Design review of a minibinder against SdhE

The site on SdhE, an FAD assembly factor from Gammaproteobacteria, posed a problem of mixed chemistry. Its helices and adjoining loops presented mostly leucine, methionine and phenylalanine, with a glutamate, a histidine and a serine among them. A binder had to cover the oily surface while accommodating polar groups that are costly to take out of water.

Target sequence: MKDPANHDFFEHPEKLRWACRRGMLELDVLLGNFLSEAYPELAREDKKRFVALLNCSDPELFAWLMGSATPEDSDLARITEIIHSHALSRF

Starting minibinder, 92 residues: SVRGIAERALEILRELLRYKKYELRFLFLRRGVRQLVRAEGDRERARRVFERIDAMYERAYAHIEGDGRREVARRLRALYEVIVRLYEAVAQ

The two are predicted to dock like this:
């Protein structure tokens, strides 16, 4: 069975933007800029990783993206590193 | 003066930015200092900007202190004290 959440985001990119709004300044800036500036050029598998990351909790996202922790899942670790590097190139 | 206080905050930030593990946190704080200066004369905007800075500071301090990096945490606290003075000057 295909994951309906992943299909929905690929078919409805406006929902992806909504999912990036977490209510924390750092997350909103990081995820919003990434969605606008880097996501369109990601390989298909990295796009899937980004969508999966957005299903994680805000405390997990914050810890991973701001450097307090590294995800145990290698797919999540890969995409969080891509987002972190993009954020640094932005400043 | 607002400019003088802001320059002091930015000087502390230049030193803090040498610690690459926390670089993104300090870049967000630098953005906040610049936004606070731009809010001079707009008390409500200055208050909203300062509240965001305060939240970012608390999270950064917790991270750095949790890593056991006492000297970096102390320097960050010194930055925060200057930012409080900057906010007071901007919000007049």
């Amino acid at each position: 069975m295909k994951d309906p959440a992943n299909h929905d985001f690929f078919e409805h990119p406006e929902k992806l933007r909504w999912a990036c709004r977490r209510g924390m300044l750092e997350l909103d800036v990081l995820l919003g800029n990434f969605l606008s500036e880097a996501y369109p050029e990601l390989a298909r598998e990295d796009k899937k990783r980004f969508v999966a990351l957005l299903n994680c909790s805000d405390p997990e996202l914050f810890a991973w993206l701001m450097g307090s922790a590294t995800p145990e899942d290698s797919d999540l670790a890969r995409i969080t590193e891509i987002i972190h590097s993009h954020a640094l190139s932005r400043f | 003066s607002v400019r003088g206080i802001a320059e002091r905050a930015l000087e502390i930030l230049r030193e803090l930015l040498r610690y690459k593990k926390y670089e993104l946190r300090f870049l967000f704080l630098r953005r906040g200092v610049r936004q606070l200066v731009r809010a001079e004369g707009d008390r409500e905007r200055a208050r909203r900007v300062f509240e965001r800075i305060d939240a970012m500071y608390e999270r950064a301090y917790a991270h750095i202190e949790g890593d056991g990096r006492r000297e970096v945490a102390r320097r960050l606290r010194a930055l925060y004290e200057v930012i409080v003075r900057l906010y007071e000057a901007v919000a007049q």

Nothing was assayed; all structures and effects on binding were a model's predictions.

The starting binder met the target with helices 2 and 3. Helix 2 contributed E23, L24, R25, L27 and F28, and helix 3 contributed R52, M56, R59 and H63. Each design made one substitution in the running best, initially the starting sequence, and was compared with it.

1. Checked in silico, L to D at position 24 looked like a large downgrade. On binder helix 2, the leucine had nestled among target L30, M66, H84, A87, L88 and F91. With aspartate, the model could not place the binder reliably, probably because a short, charged side chain was a poor match for such greasy surroundings.

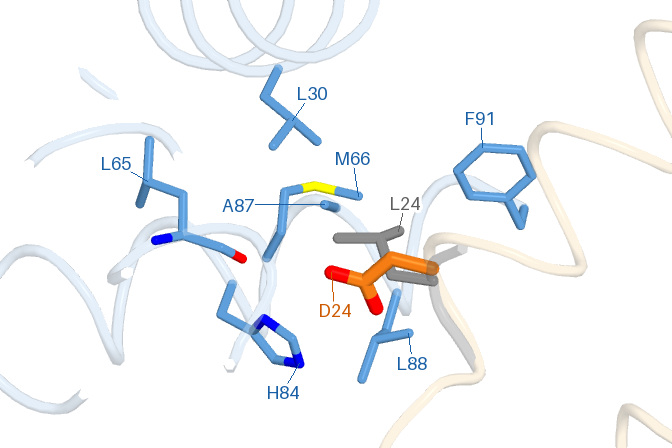
L to D at binder position 24, laid onto the earlier pose, with the old side chain gray, the new one orange and target L30, L65, M66, H84, A87, L88 and F91 blue. In every panel, a dashed line is a polar contact in that particular model; some don't hold up in repeat predictions, and the text doesn't count them.

2. Put simply, H to I at position 63 was predicted to leave the binder sticking about as before. The histidine, on helix 3, had rested against S68 in a target loop, whereas isoleucine only grazed it. That contact seemed to be worth little, and the starting design remained the running best.

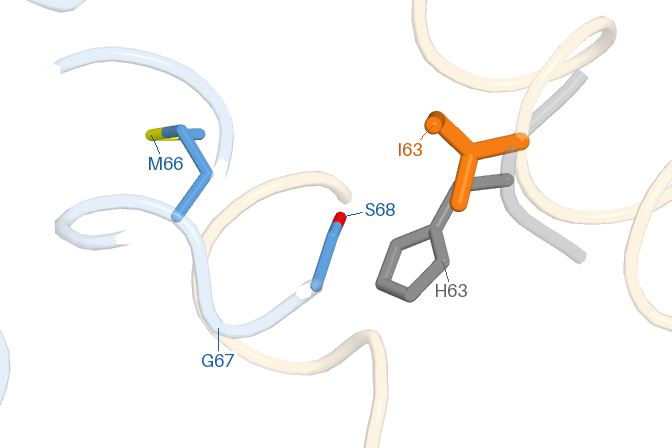
H to I at binder position 63, beside target M66, G67 and S68.

3. With E to M at position 23 included, the binder was predicted to track the running best closely. Both side chains lay against target L88 from helix 2. Methionine might seem the better partner for a leucine, but the carbon stem of glutamate may already have supplied what this contact needed. Glutamate stayed.

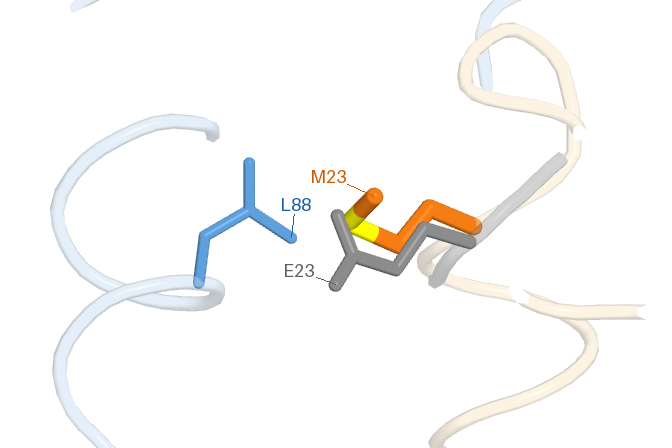
E to M at binder position 23, beside target L88.

4. With R to H at position 25, the binder was expected to bind far more tightly. The arginine on helix 2 had leaned on target F62 and M66 and hydrogen-bonded to target S68. Histidine kept the nonpolar contacts and gave up the hydrogen bond. A compact, largely neutral ring may have suited this patch better than a long, flexible cation, although the contacts alone did not explain so large a gain. H25 was carried forward.

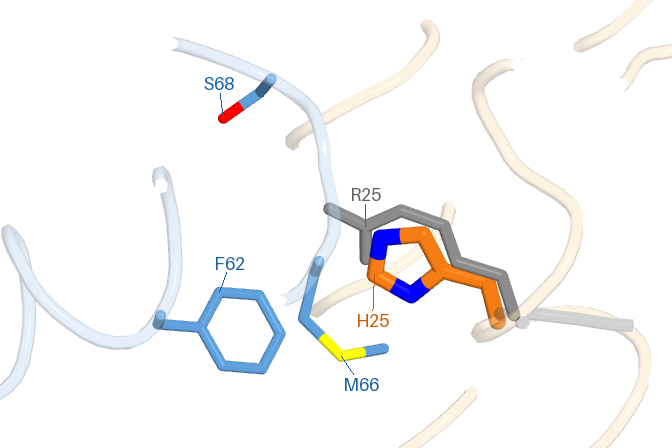
R to H at binder position 25, with target F62, M66 and S68.

5. My read of the prediction for R to Y at position 59 was a probable large loss in affinity. From helix 3, arginine had laid its chain against target M24 and F62 and formed a salt bridge with target E26. The tyrosine design had no dependable binding geometry. Losing the charge pair and adding a rigid ring could both have contributed.

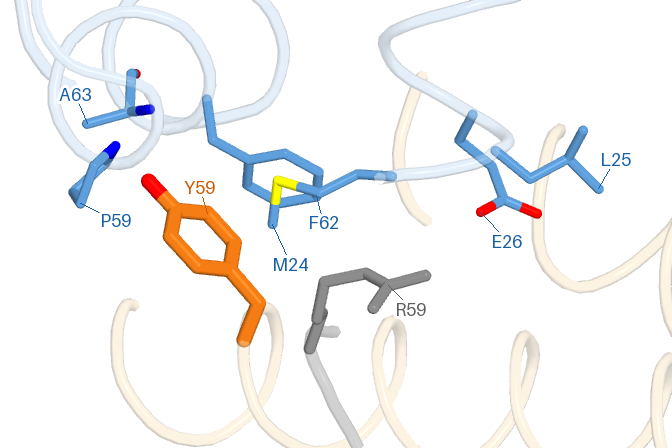
R to Y at binder position 59, with target residues including M24, L25, E26 and F62.

6. In silico, E to N at position 23 looked like a wash. The shorter asparagine scarcely reached target L88, on which glutamate had rested. Together with the methionine result, this suggested that neither charge nor close packing mattered much here, and E23 again stayed.

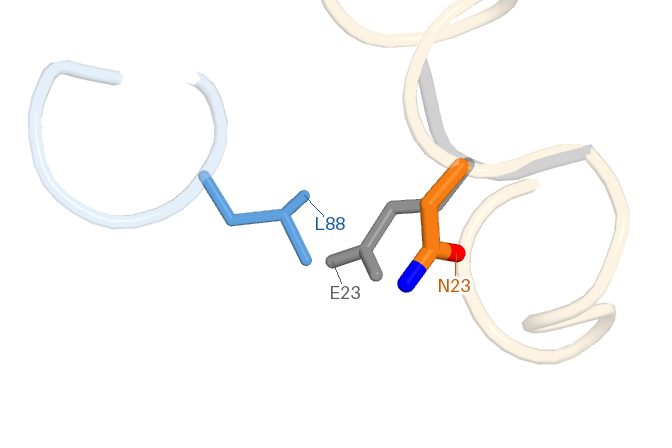
E to N at binder position 23, beside target L88.

7. In plain terms, F to A at position 28 made the modelled binder stick far less tightly. The ring had extended from helix 2 to target E26, V29, L30, M66 and F91, joining parts of the target that lie far apart in sequence. Alanine's methyl group could hardly have filled that space, and the model found no convincing arrangement for the complex.

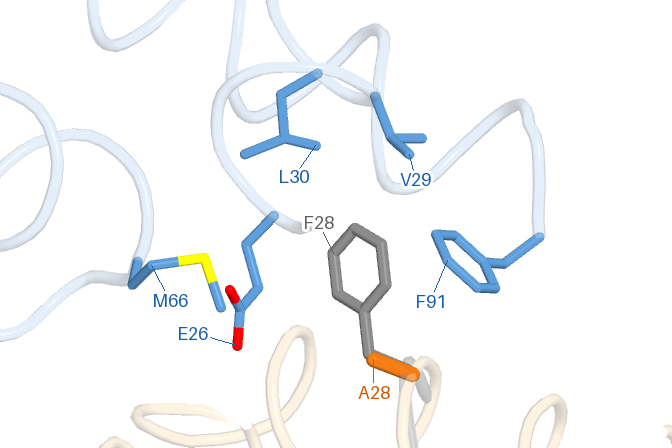
F to A at binder position 28, laid onto the earlier pose, with target E26, V29, L30, M66 and F91.

8. Carrying F to L at position 28, the binder was predicted to fall far short of the running best. Leucine preserved more nonpolar bulk than alanine, yet the binder's placement was again uncertain. Hydrophobicity alone appeared insufficient to replace the broad, flat ring between target V29, L30, M66 and F91.

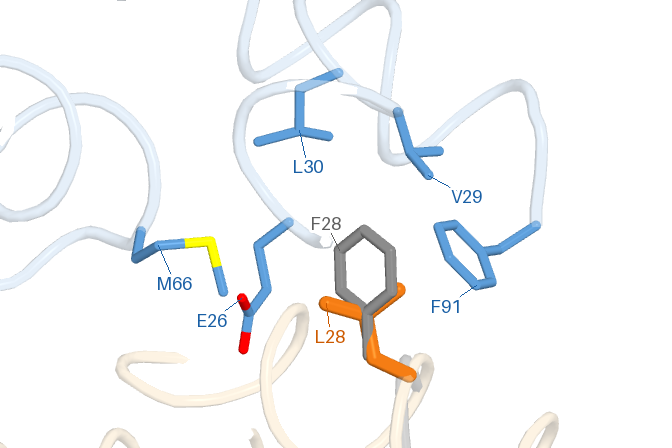
F to L at binder position 28, laid onto the earlier pose, with target E26, V29, L30, M66 and F91.

9. With L to I at position 24, the binder was expected to bind far less tightly. In the running best, leucine contacted target M66, H84, A87, L88 and F91; its isomer yielded no trustworthy complex. Isoleucine has the same volume but branches nearer the backbone, so the likely difficulty was its shape, either in the pocket or within the helix.

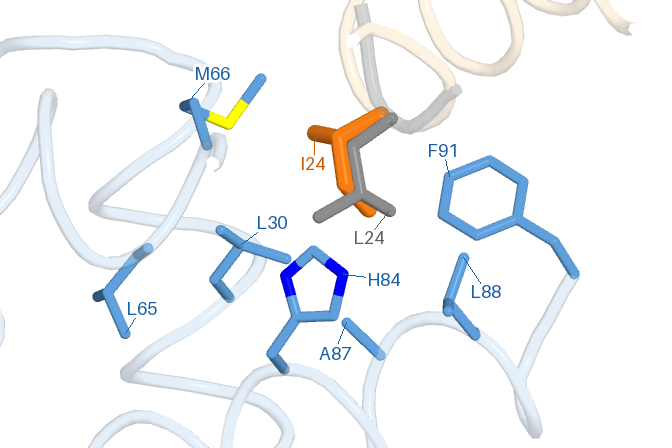
L to I at binder position 24, laid onto the earlier pose, with target residues including M66, H84, A87, L88 and F91.

10. I read the prediction for K to Q at position 21 as probably no real difference. The lysine, in a binder loop, had only brushed target M66, G67 and S68, and glutamine brushed M66 alone. So peripheral a residue apparently had little to gain or lose, and K21 was retained.

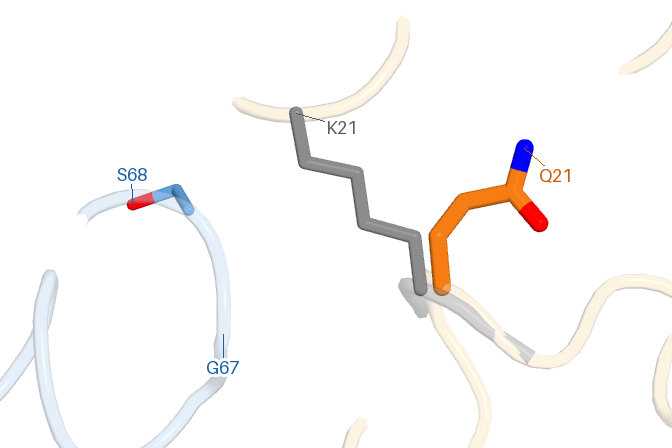
K to Q at binder position 21, near target G67 and S68.

11. Checked computationally, R to E at position 52 looked like an upgrade. Both residues sat against target L25 from helix 3, so the contacts did not explain the gain. Reversing the charge may have eased repulsion within the arginine-rich binder, but no new salt bridge to the target appeared. E52 joined H25 in the running best.

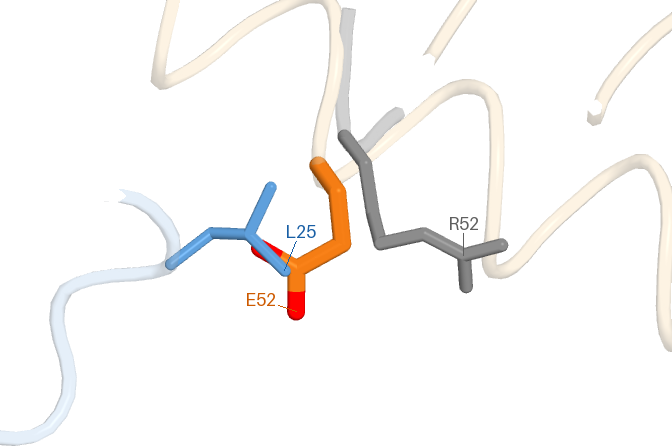
R to E at binder position 52, beside target L25.

12. Put simply, H to V at position 63 was predicted to make the binder stick more tightly. Histidine had rested on target S68, while valine only skimmed target F62 and S68, which offered no clear explanation. A smaller residue may have fitted this edge more easily. Isoleucine had made no difference here, but it was tried before H25 and E52 were present, so size and background could not be separated. V63 was carried forward.

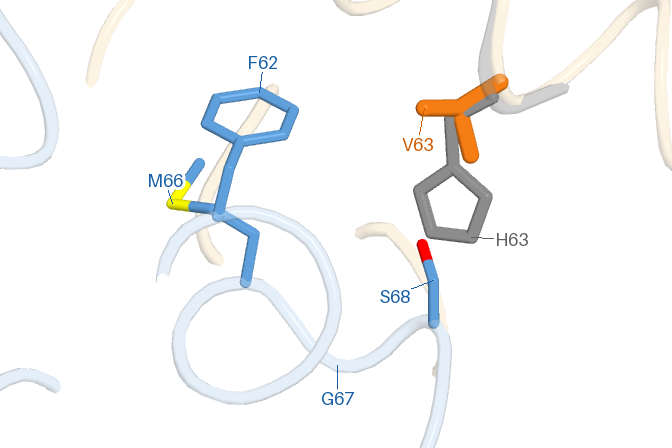
H to V at binder position 63, with target F62, M66, G67 and S68.

13. When F to L at position 28 was included again, now alongside E52 and V63, the binder was predicted to underperform the running best. This time leucine held a defined position against the same target residues as phenylalanine: E26, V29, L30, M66 and F91. It presumably covered them less fully. The loss was milder than in design 8, suggesting that the newer background cushioned the substitution without changing the preference.

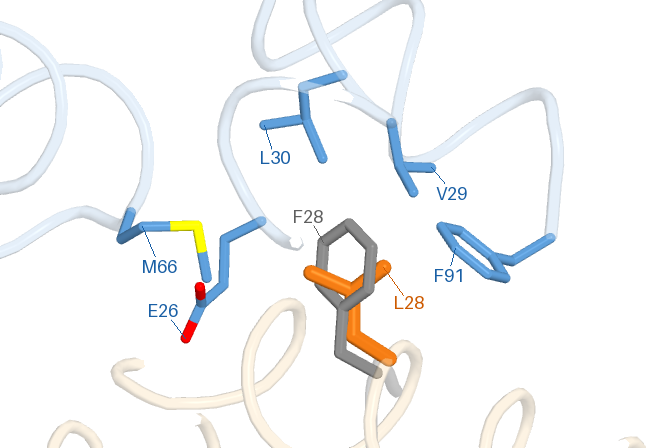
F to L at binder position 28, among target E26, V29, L30, M66 and F91.

14. With M to W at position 56, the binder was expected to bind less tightly. Both side chains reached from helix 3 to target L25 and E26, and binder R59 gained a packing contact with E26. The contacts therefore did not account for the loss. Possibly the bulky indole crowded the neighboring salt bridge, where flexible methionine could adapt.

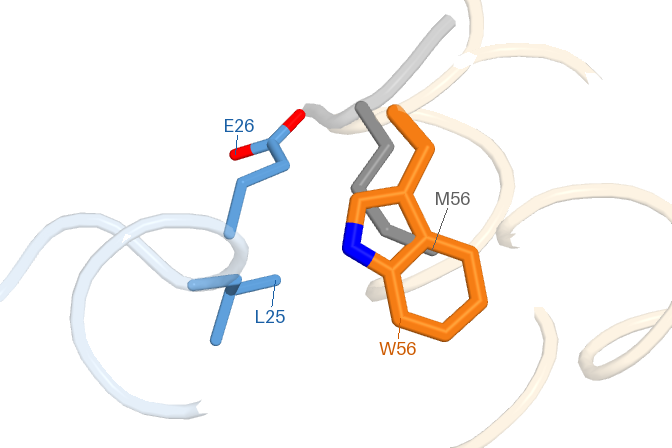
M to W at binder position 56, against target L25 and E26.

15. My read on F to I at position 28 was a probable large loss in computed affinity. Isoleucine kept target V29 and F91 but lost E26, L30 and M66, and the binder shifted. Binder L24 left target H84 and A87 and picked up L30. Binder E23 traded its contact with target L88 for a hydrogen bond to H84, and binder H25 gained one to target E26. These new bonds apparently did not repay the disrupted nonpolar packing.

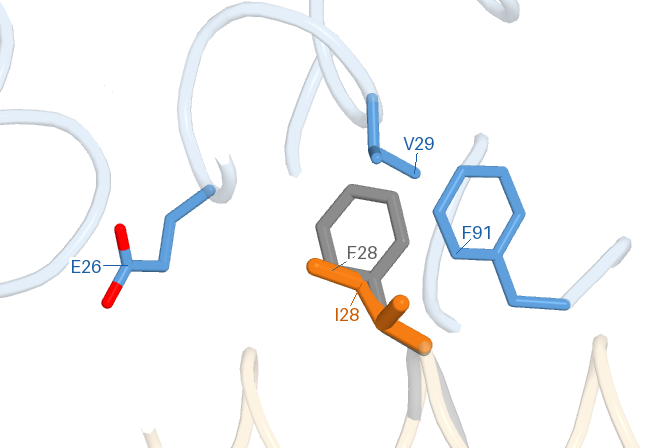
F to I at binder position 28, with the old binder laid onto the new pose and target E26, V29 and F91 shown.

16. Tested in silico, L to Q at position 24 looked like a severe downgrade. Leucine had fitted against target M66, H84, A87, L88 and F91, whereas glutamine left the binding mode unresolved. Burying a polar amide was probably costly. With aspartate and isoleucine also disfavored, the pocket seemed to need both leucine's oiliness and its shape.

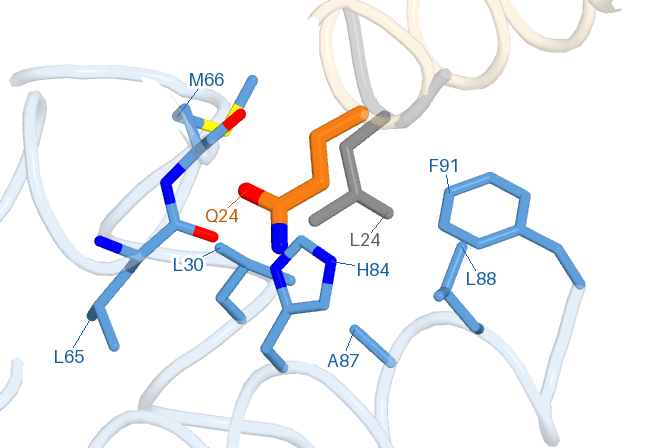
L to Q at binder position 24, laid onto the earlier pose, with target residues including M66, H84, A87, L88 and F91.

17. In short, R to M at position 59 made the modelled binder stick less tightly. Methionine kept the contact with target F62 but lost both target M24 and the salt bridge to E26. It cost less than tyrosine had, though in a different background. Both results were consistent with a need for a long, flexible chain ending in a positive charge.

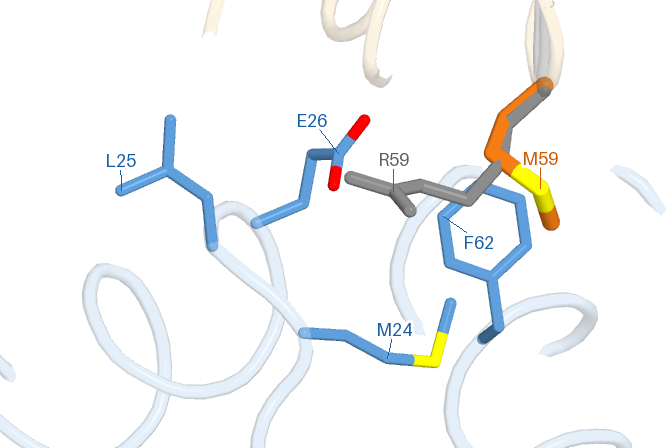
R to M at binder position 59, with target M24, L25, E26 and F62.

The best overall was design 12, which combined R to H at position 25, R to E at position 52 and H to V at position 63. It was predicted to bind far better than the start, and its interface was modelled with confidence.

Final sequence: SVRGIAERALEILRELLRYKKYELHFLFLRRGVRQLVRAEGDRERARRVFEEIDAMYERAYAVIEGDGRREVARRLRALYEVIVRLYEAVAQ

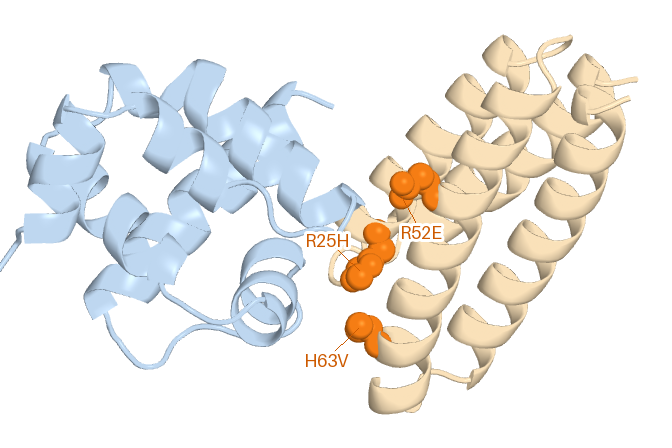
The whole final complex, with the target pale blue, the binder pale orange and the substituted binder side chains H25, E52 and V63 as orange spheres.

The predictions favored an interface carried by binder L24, F28 and R59. Position 24 called for leucine against target M66, H84, A87, L88 and F91, and position 28 for a phenylalanine ring spanning target E26, V29, L30, M66 and F91. Arginine at position 59 answered the site's mixed chemistry, covering target M24 and F62 while pairing with E26.

Around these anchors, the model preferred histidine to arginine at binder position 25, against target F62 and M66, and methionine to tryptophan at 56, against target L25 and E26. It also favored glutamate at 52 and valine at 63, for less evident reasons. Binder positions 21 and 23 tolerated the substitutions tried, while binder L27 and R31, both against target F91 in the final complex, went untested. The predictions argued against polar or beta-branched residues at 24, smaller aliphatic residues at 28, a bulky ring at 56 and giving up the arginine at 59.